Designing a nanobody against a Spiroplasma DUF3781 protein

The target is a DUF3781 domain-containing protein from an unclassified Spiroplasma.

Target sequence: MSFYQKNEYNLSTHSYYRIKQRLNLNVSDLELRGKVNEIISRSTYSWETKKDLYIQSNINEIYFVIDKASKLIVTATKISYSKQLEILENEK

Starting nanobody, numbered sequentially along the chain: QVQLVESGGGLVQVGGSLRLSCVVSGSVFNLNNMGWYRQAPGKRREMVADINNNGQTLYAGSVKGRFTISRDNAKKTSYLQMNNVKPEDTGVYYCRLISGSTYWGQGTQVTVSS

Computed backbone of the complex, before any changes:
Amino acid sequence: MSFYQKNEYNLSTHSYYRIKQRLNLNVSDLELRGKVNEIISRSTYSWETKKDLYIQSNINEIYFVIDKASKLIVTATKISYSKQLEILENEK
Amino acid sequence: QVQLVESGGGLVQVGGSLRLSCVVSGSVFNLNNMGWYRQAPGKRREMVADINNNGQTLYAGSVKGRFTISRDNAKKTSYLQMNNVKPEDTGVYYCRLISGSTYWGQGTQVTVSS
Repeated sequence: MSFYQKNEYNLSTHSYYRIKQRLNLNVSDLELRGKVNEIISRSTYSWETKKDLYIQSNINEIYFVIDKASKLIVTATKISYSKQLEILENEK
Repeated sequence: QVQLVESGGGLVQVGGSLRLSCVVSGSVFNLNNMGWYRQAPGKRREMVADINNNGQTLYAGSVKGRFTISRDNAKKTSYLQMNNVKPEDTGVYYCRLISGSTYWGQGTQVTVSS
């Protein structure tokens, strides 16, 4: 596993509900940013395109999708190996 | 210029083994996925195996348990170990690299004979 740069990521306004739902997190909105960054700090796998960073949550194949320029978590979504290949194949 | 060069193809008897190599030369954005595809005459090019930058692998169902993909990042090389080969494994094998763009090798012929 490569060492990740220690950064705290902010969540985009639209991502709060999705992250709570998809990761089954029962925390307040106030606590969510901290909990998510704790999960990221323990992540064992990530990959990237030129624009986005994808960090494995280790929960149900869910990845945090991070816009690299803004350092915002823009969503959390399930990404299979086949979907990962599709994303990488379609990178411009 | 980025180039992918396959080697190790040739004639192999049914049930035998063959090891293919693919060396990446030139400057690349990063080494993401490295893969092997094959094309038999009159058929579409199909995925055989892929390995990501964390060493996780994906195989076509027809080769799982018989073929093994691996990589050596220091040598910028991927390998396809083909064991217990069958006549349907005959074809031109192409390596593929995803590194900001998709790159393909020229292909190496594998022929399985009885």

Every structure and binding effect described here is a computational prediction, not a measurement.

Problem: In round 1, do the binder replacements p.Asn33Lys and p.Gln56Ile make the predicted association less stable?

Solution: Yes, much less, so the starting nanobody remains the parent sequence, the best so far. Its Asn33 in CDR1 rests against target Leu85, while Gln56 in CDR2 packs against target Tyr81 and shares a backbone hydrogen bond with it. The variant cannot be placed reliably, and either replacement could be responsible.

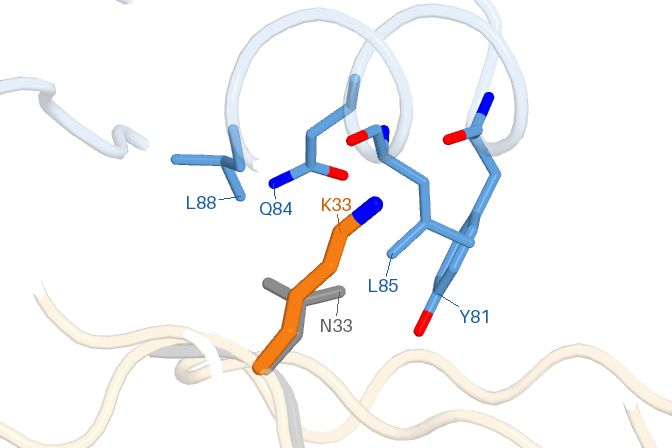
Overlaid on the parent's pose, p.Asn33Lys appears near target Tyr81 and Leu85, with the old side chain gray, the new orange and target residues blue. Each close-up shows one of several predicted models, with close polar atoms joined by dashes; the text follows the consensus of the predictions, so the two can differ.

Problem: Up, down or flat: how do p.Phe29Leu and p.Asp50Leu move predicted binding in round 2?

Solution: Sharply down, and both are dropped. Binder Phe29 in CDR1 has no consistent target contact, but Asp50 in CDR2 hydrogen-bonds to target Tyr81 and packs against it and Leu85. Leucine's side chain cannot hydrogen-bond, which may contribute, though the variant's pose is uncertain.

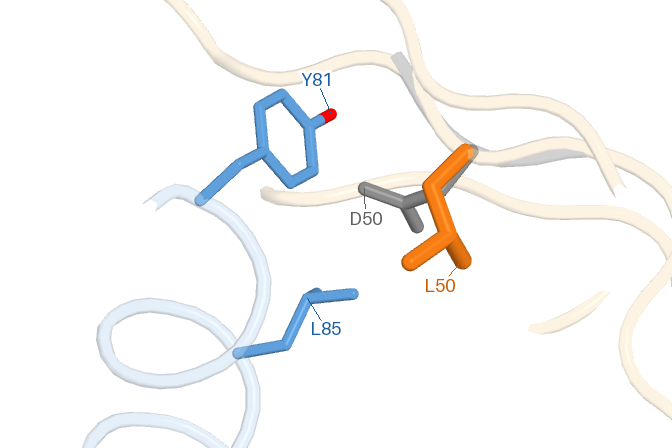
Replacement p.Asp50Leu is overlaid on the parent's pose beside target Tyr81 and Leu85.

Problem: If round 3 makes p.Asn33Arg and p.Asp50His, would predicted binding suffer?

Solution: Yes, severely, and the parent stands. Both replacements put larger side chains where the binder meets target Leu85. Crowding is plausible, but no trustworthy pose confirms it.

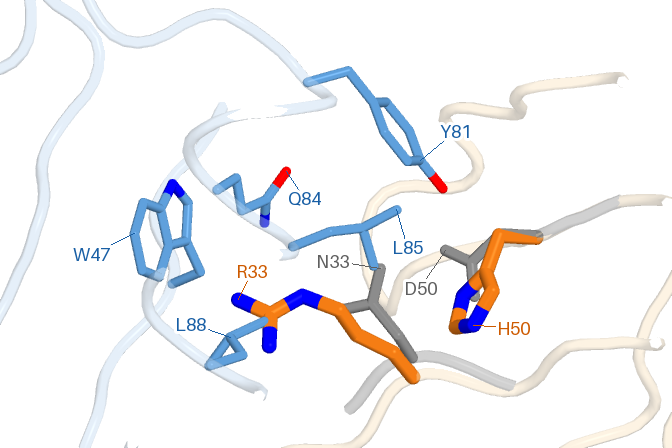
Replacements p.Asn33Arg and p.Asp50His are overlaid on the parent's pose near target Tyr81, Gln84 and Leu85.

Problem: Is round 4's variant, p.Gln56Arg with p.Leu58Ile, expected to bind less well than the parent sequence?

Solution: Yes, far less well, so it is discarded. Both original CDR2 residues lie against target Tyr81. Added charge or branching near the backbone could disturb that fit, although the new contacts are unresolved.

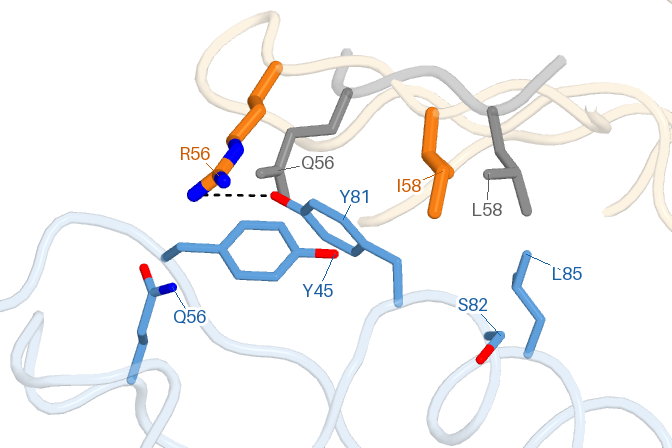
Replacements p.Gln56Arg and p.Leu58Ile are shown with target Tyr45, Tyr81 and Leu85.

Problem: Does p.Asn52Leu, in round 5, destabilize the modelled association?

Solution: Yes, greatly, and Asn52 stays. This binder CDR2 residue hydrogen-bonds to target Tyr45 and meets target Tyr81 through packing and a backbone hydrogen bond. Leucine is similar in size but gives no dependable pose, suggesting that the polar amide matters.

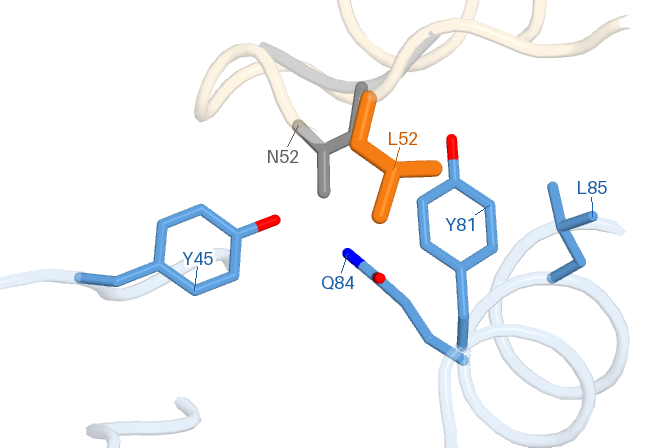
Replacement p.Asn52Leu is overlaid on the parent's pose near target Tyr45, Tyr81 and Gln84.

Problem: Does p.Asn52Tyr send predicted binding up, down or nowhere in round 6?

Solution: Far down, leaving the parent unchanged. Tyrosine can hydrogen-bond, yet the binder's placement is again uncertain. Linking target Tyr45 and Tyr81 probably takes a side chain that is compact as well as polar.

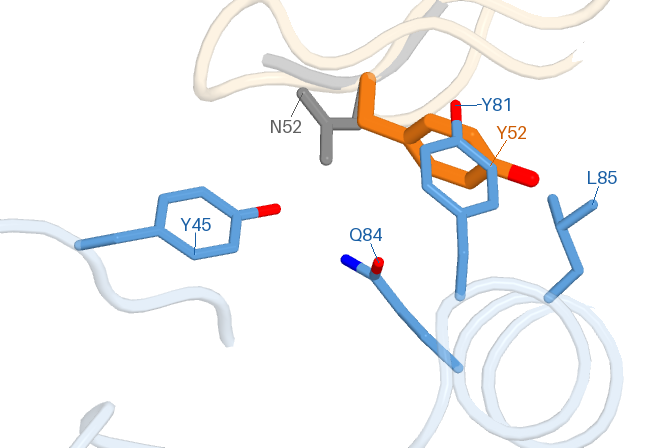
Replacement p.Asn52Tyr is overlaid on the parent's pose near target Tyr45, Tyr81 and Gln84.

Problem: Would computed binding suffer with round 7's p.Asn30Pro and p.Gly100Asn?

Solution: Yes, and neither is kept. Binder Asn30 in CDR1 has no lasting target contact, and Gly100 in CDR3 only grazes target Lys50 and Glu91. These contacts do not explain the loss of a reliable pose, though both replacements restrict backbone freedom.

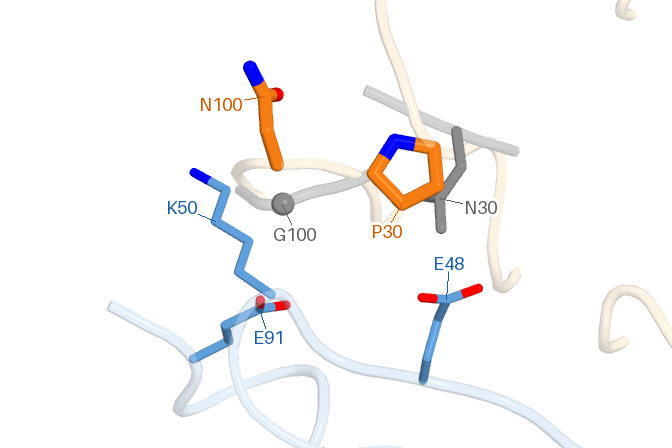
Replacements p.Asn30Pro and p.Gly100Asn are overlaid on the parent's pose near target Glu48, Lys50 and Glu91.

Problem: In round 8, is p.Asp50Arg predicted to bind less well than the parent sequence?

Solution: Yes, far less well, with no settled pose, so Asp50 stays. Arginine reverses the charge and adds length beside target Tyr81 and Leu85. Together with the leucine and histidine variants, this suggests a need for a short hydrogen-bond acceptor.

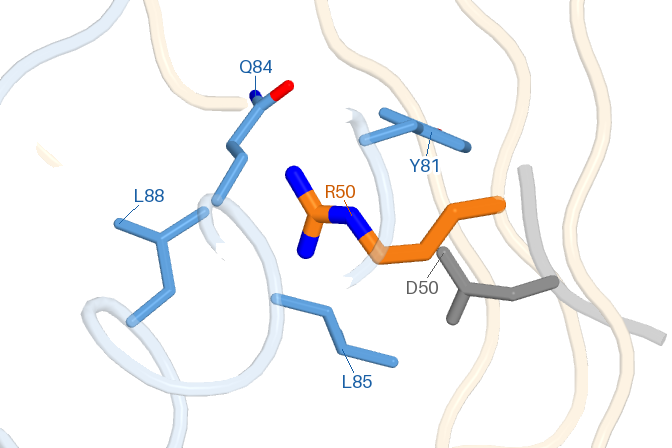
Replacement p.Asp50Arg is shown with target Tyr81, Gln84 and Leu85.

Problem: Does round 9's p.Asn54Gly make the predicted association less stable?

Solution: No, it becomes more stable, and this variant is the new parent sequence. Binder Asn54 in CDR2 packs against target Tyr45, whereas glycine only brushes it. Since contact shrinks, the gain may come from relieved crowding or an easier loop turn.

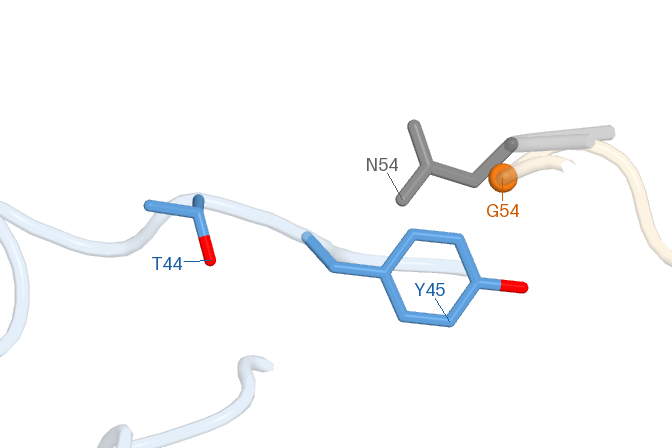
Replacement p.Asn54Gly is shown with target Thr44 and Tyr45.

Problem: Up, down or flat: what do p.Asn53Tyr and p.Leu58Ile do to modelled binding in round 10?

Solution: Down, and both are dropped. In the current parent, binder Asn53 in CDR2 hydrogen-bonds to target Tyr45, and Leu58 leans on target Tyr81. Either contact may be disrupted, but the variant's position is too uncertain to tell.

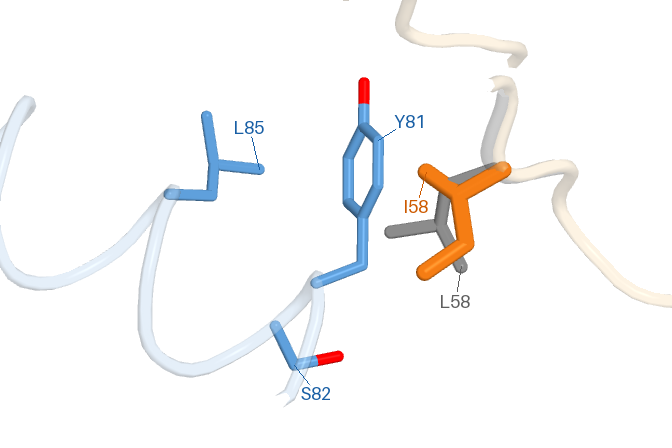
Replacement p.Leu58Ile is overlaid on the parent's pose near target Tyr81, Ser82 and Leu85.

Problem: If round 11 introduces p.Ile51Leu and p.Leu58Phe, would predicted binding suffer?

Solution: Yes, badly, so the parent holds. Binder Ile51 in CDR2 has a backbone hydrogen bond with target Tyr81, which Leu58 also touches. A shifted backbone or a bulky ring might spoil this arrangement, but no clear pose emerges.

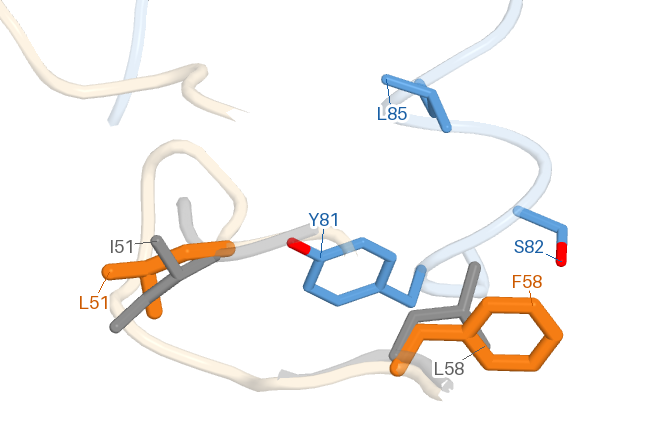
Replacements p.Ile51Leu and p.Leu58Phe are overlaid on the parent's pose near target Tyr81 and Leu85.

Problem: Is round 12's p.Gly54Asp expected to bind less well than the parent sequence?

Solution: Yes, much less well, and glycine stays. Its light contact with target Tyr45 gives way to an unresolved pose. Glycine beats both asparagine and aspartate, so this spot seems to prefer no side chain, and negative charge may add a penalty.

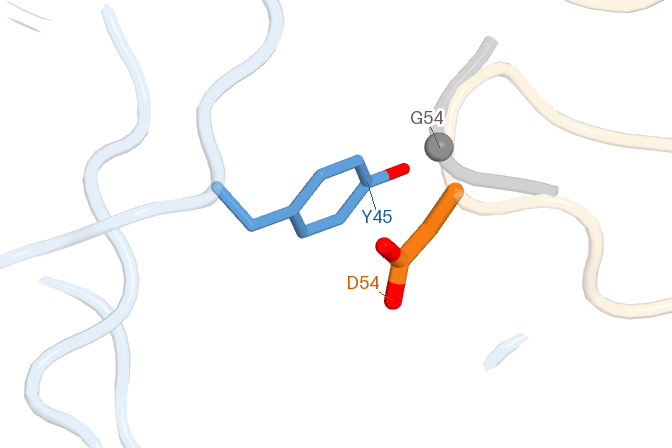
Replacement p.Gly54Asp is shown beside target Tyr45.

Problem: Do p.Phe29Trp and p.Gln56Met destabilize the computed association in round 13?

Solution: No, they stabilize it, and both enter the parent sequence. Binder Phe29 only skims target Glu48, while the larger tryptophan packs against target Glu48, Thr49 and Lys50. Binder Met56 retains glutamine's packing and backbone hydrogen bond with target Tyr81 and also reaches Tyr45. Its flexible, nonpolar chain plausibly suits these rings, though neither replacement is tested alone.

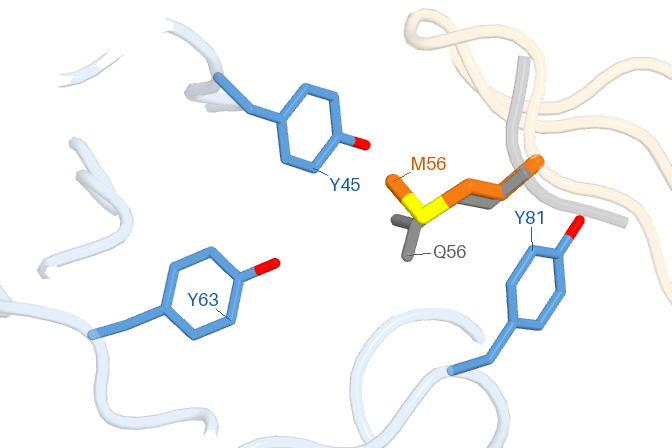
Replacement p.Gln56Met is shown with target Tyr45, Tyr63 and Tyr81.

Problem: Is predicted binding up, down or flat with round 14's p.Ile98Tyr and p.Gly100Tyr?

Solution: Down, so neither CDR3 replacement is kept. Binder Tyr98 adds target Leu85 to isoleucine's contacts with Leu88 and Glu89. Where glycine grazes target Lys50 and Glu91, binder Tyr100 hydrogen-bonds to Glu48 and packs against Glu48, Thr49 and Lys50. Binder Asn30 and Asn33 gain contacts too, but Trp29 loses that same Glu48–Lys50 patch. Tyr100 may displace it, so new contacts need not mean a net gain.

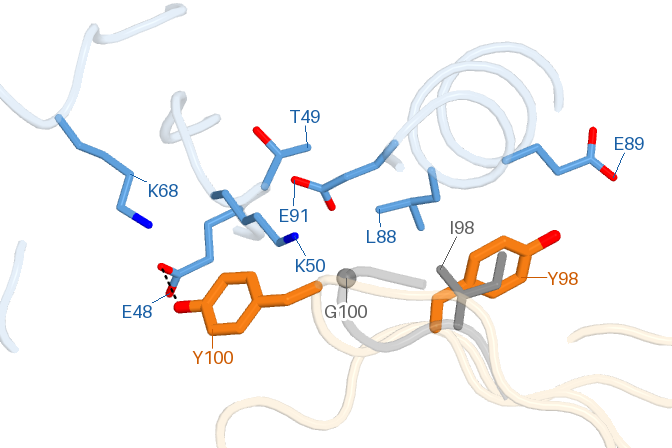
Replacements p.Ile98Tyr and p.Gly100Tyr are shown with target Glu48, Thr49, Lys50, Leu88 and Glu89.

Problem: Would modelled binding suffer if round 15 makes p.Gly54Asn and p.Met56Arg?

Solution: Yes, heavily, and the parent stands. The pair restores the less favored asparagine beside target Tyr45 and puts a charge where binder Met56 meets target Tyr45 and Tyr81. Both may contribute to the lack of a credible pose.

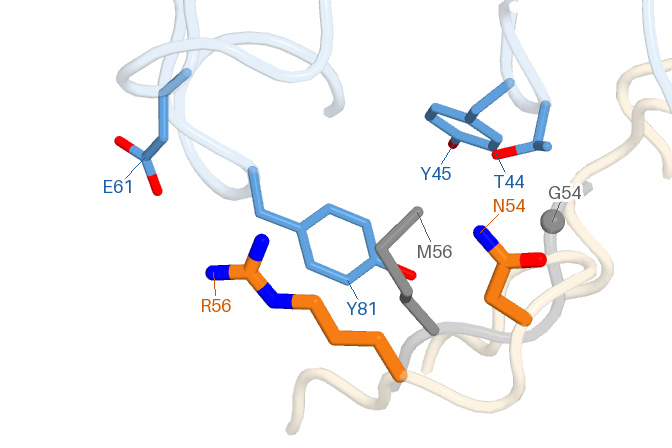
Replacements p.Gly54Asn and p.Met56Arg are shown with target Tyr45, Glu61 and Tyr81.

Problem: In round 16, is p.Ile51Leu with p.Asn52Ile predicted to bind less well than the parent sequence?

Solution: Yes, far less well, and both are discarded. Both binder positions share backbone hydrogen bonds with target Tyr81, and Asn52 now hydrogen-bonds to target Gln84 as well as Tyr45. The variant is not placed reliably, and losing the amide is again a plausible cause.

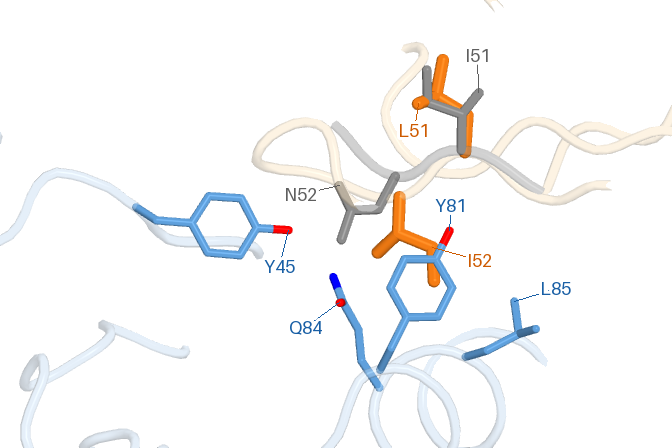
Replacements p.Ile51Leu and p.Asn52Ile are overlaid on the parent's pose near target Tyr45, Tyr81 and Gln84.

Problem: Do round 17's p.Asn30Tyr and p.Leu58Met make the predicted association less stable?

Solution: No, more stable, and both are kept. Binder Tyr30 packs against target Glu48, which asparagine only brushes. Binder Met58 preserves leucine's packing on target Tyr81, perhaps adapting more easily because it is unbranched. Their separate contributions are unknown.

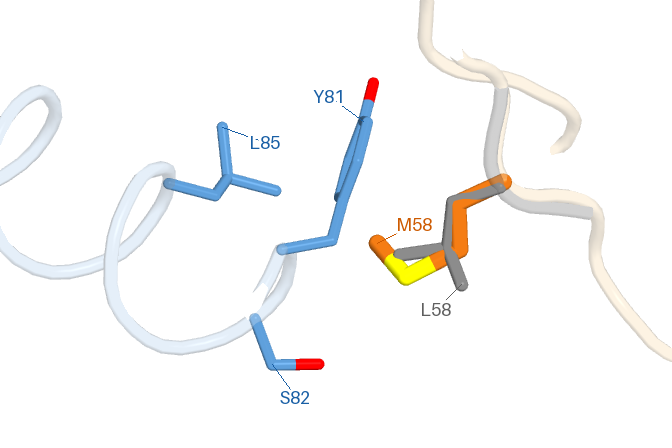
Replacement p.Leu58Met is shown with target Tyr81, Ser82 and Leu85.

The best design carries p.Phe29Trp, p.Asn30Tyr, p.Asn54Gly, p.Gln56Met and p.Leu58Met. It is predicted to bind far better than the starting nanobody, with moderate confidence in its interface.

Final sequence: QVQLVESGGGLVQVGGSLRLSCVVSGSVWYLNNMGWYRQAPGKRREMVADINNGGMTMYAGSVKGRFTISRDNAKKTSYLQMNNVKPEDTGVYYCRLISGSTYWGQGTQVTVSS

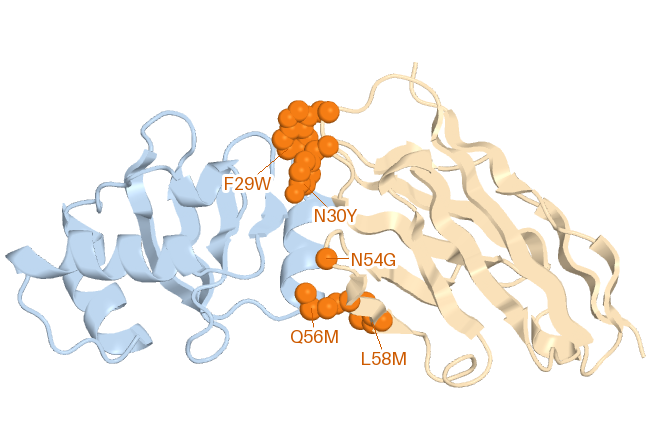
The final complex shows the target in pale blue and the binder in pale orange, with side chains changed from the start as orange spheres.

The predictions favor a binder whose CDR2 wraps target Tyr81 and Tyr45. That means keeping binder Asp50, Ile51, Asn52 and Asn53 for hydrogen bonding, glycine at 54, and flexible, nonpolar methionines at 56 and 58. In CDR1, aromatic residues at 29 and 30 cover the target's Glu48–Lys50 stretch, and Asn32 hydrogen-bonds to the Glu48 backbone. Along the target helix, binder Asn33 and Ile98 pack against Leu88, Asn33 also meets Leu85, and Arg96 forms a salt bridge with Glu89.

The clearest things to avoid are arginine at binder position 50, leucine or tyrosine at 52, and aspartate at 54. On weaker evidence from paired replacements, the predictions also disfavor long positive side chains at 33 and 56, isoleucine or phenylalanine at 58, and CDR3 bulk that competes with Trp29.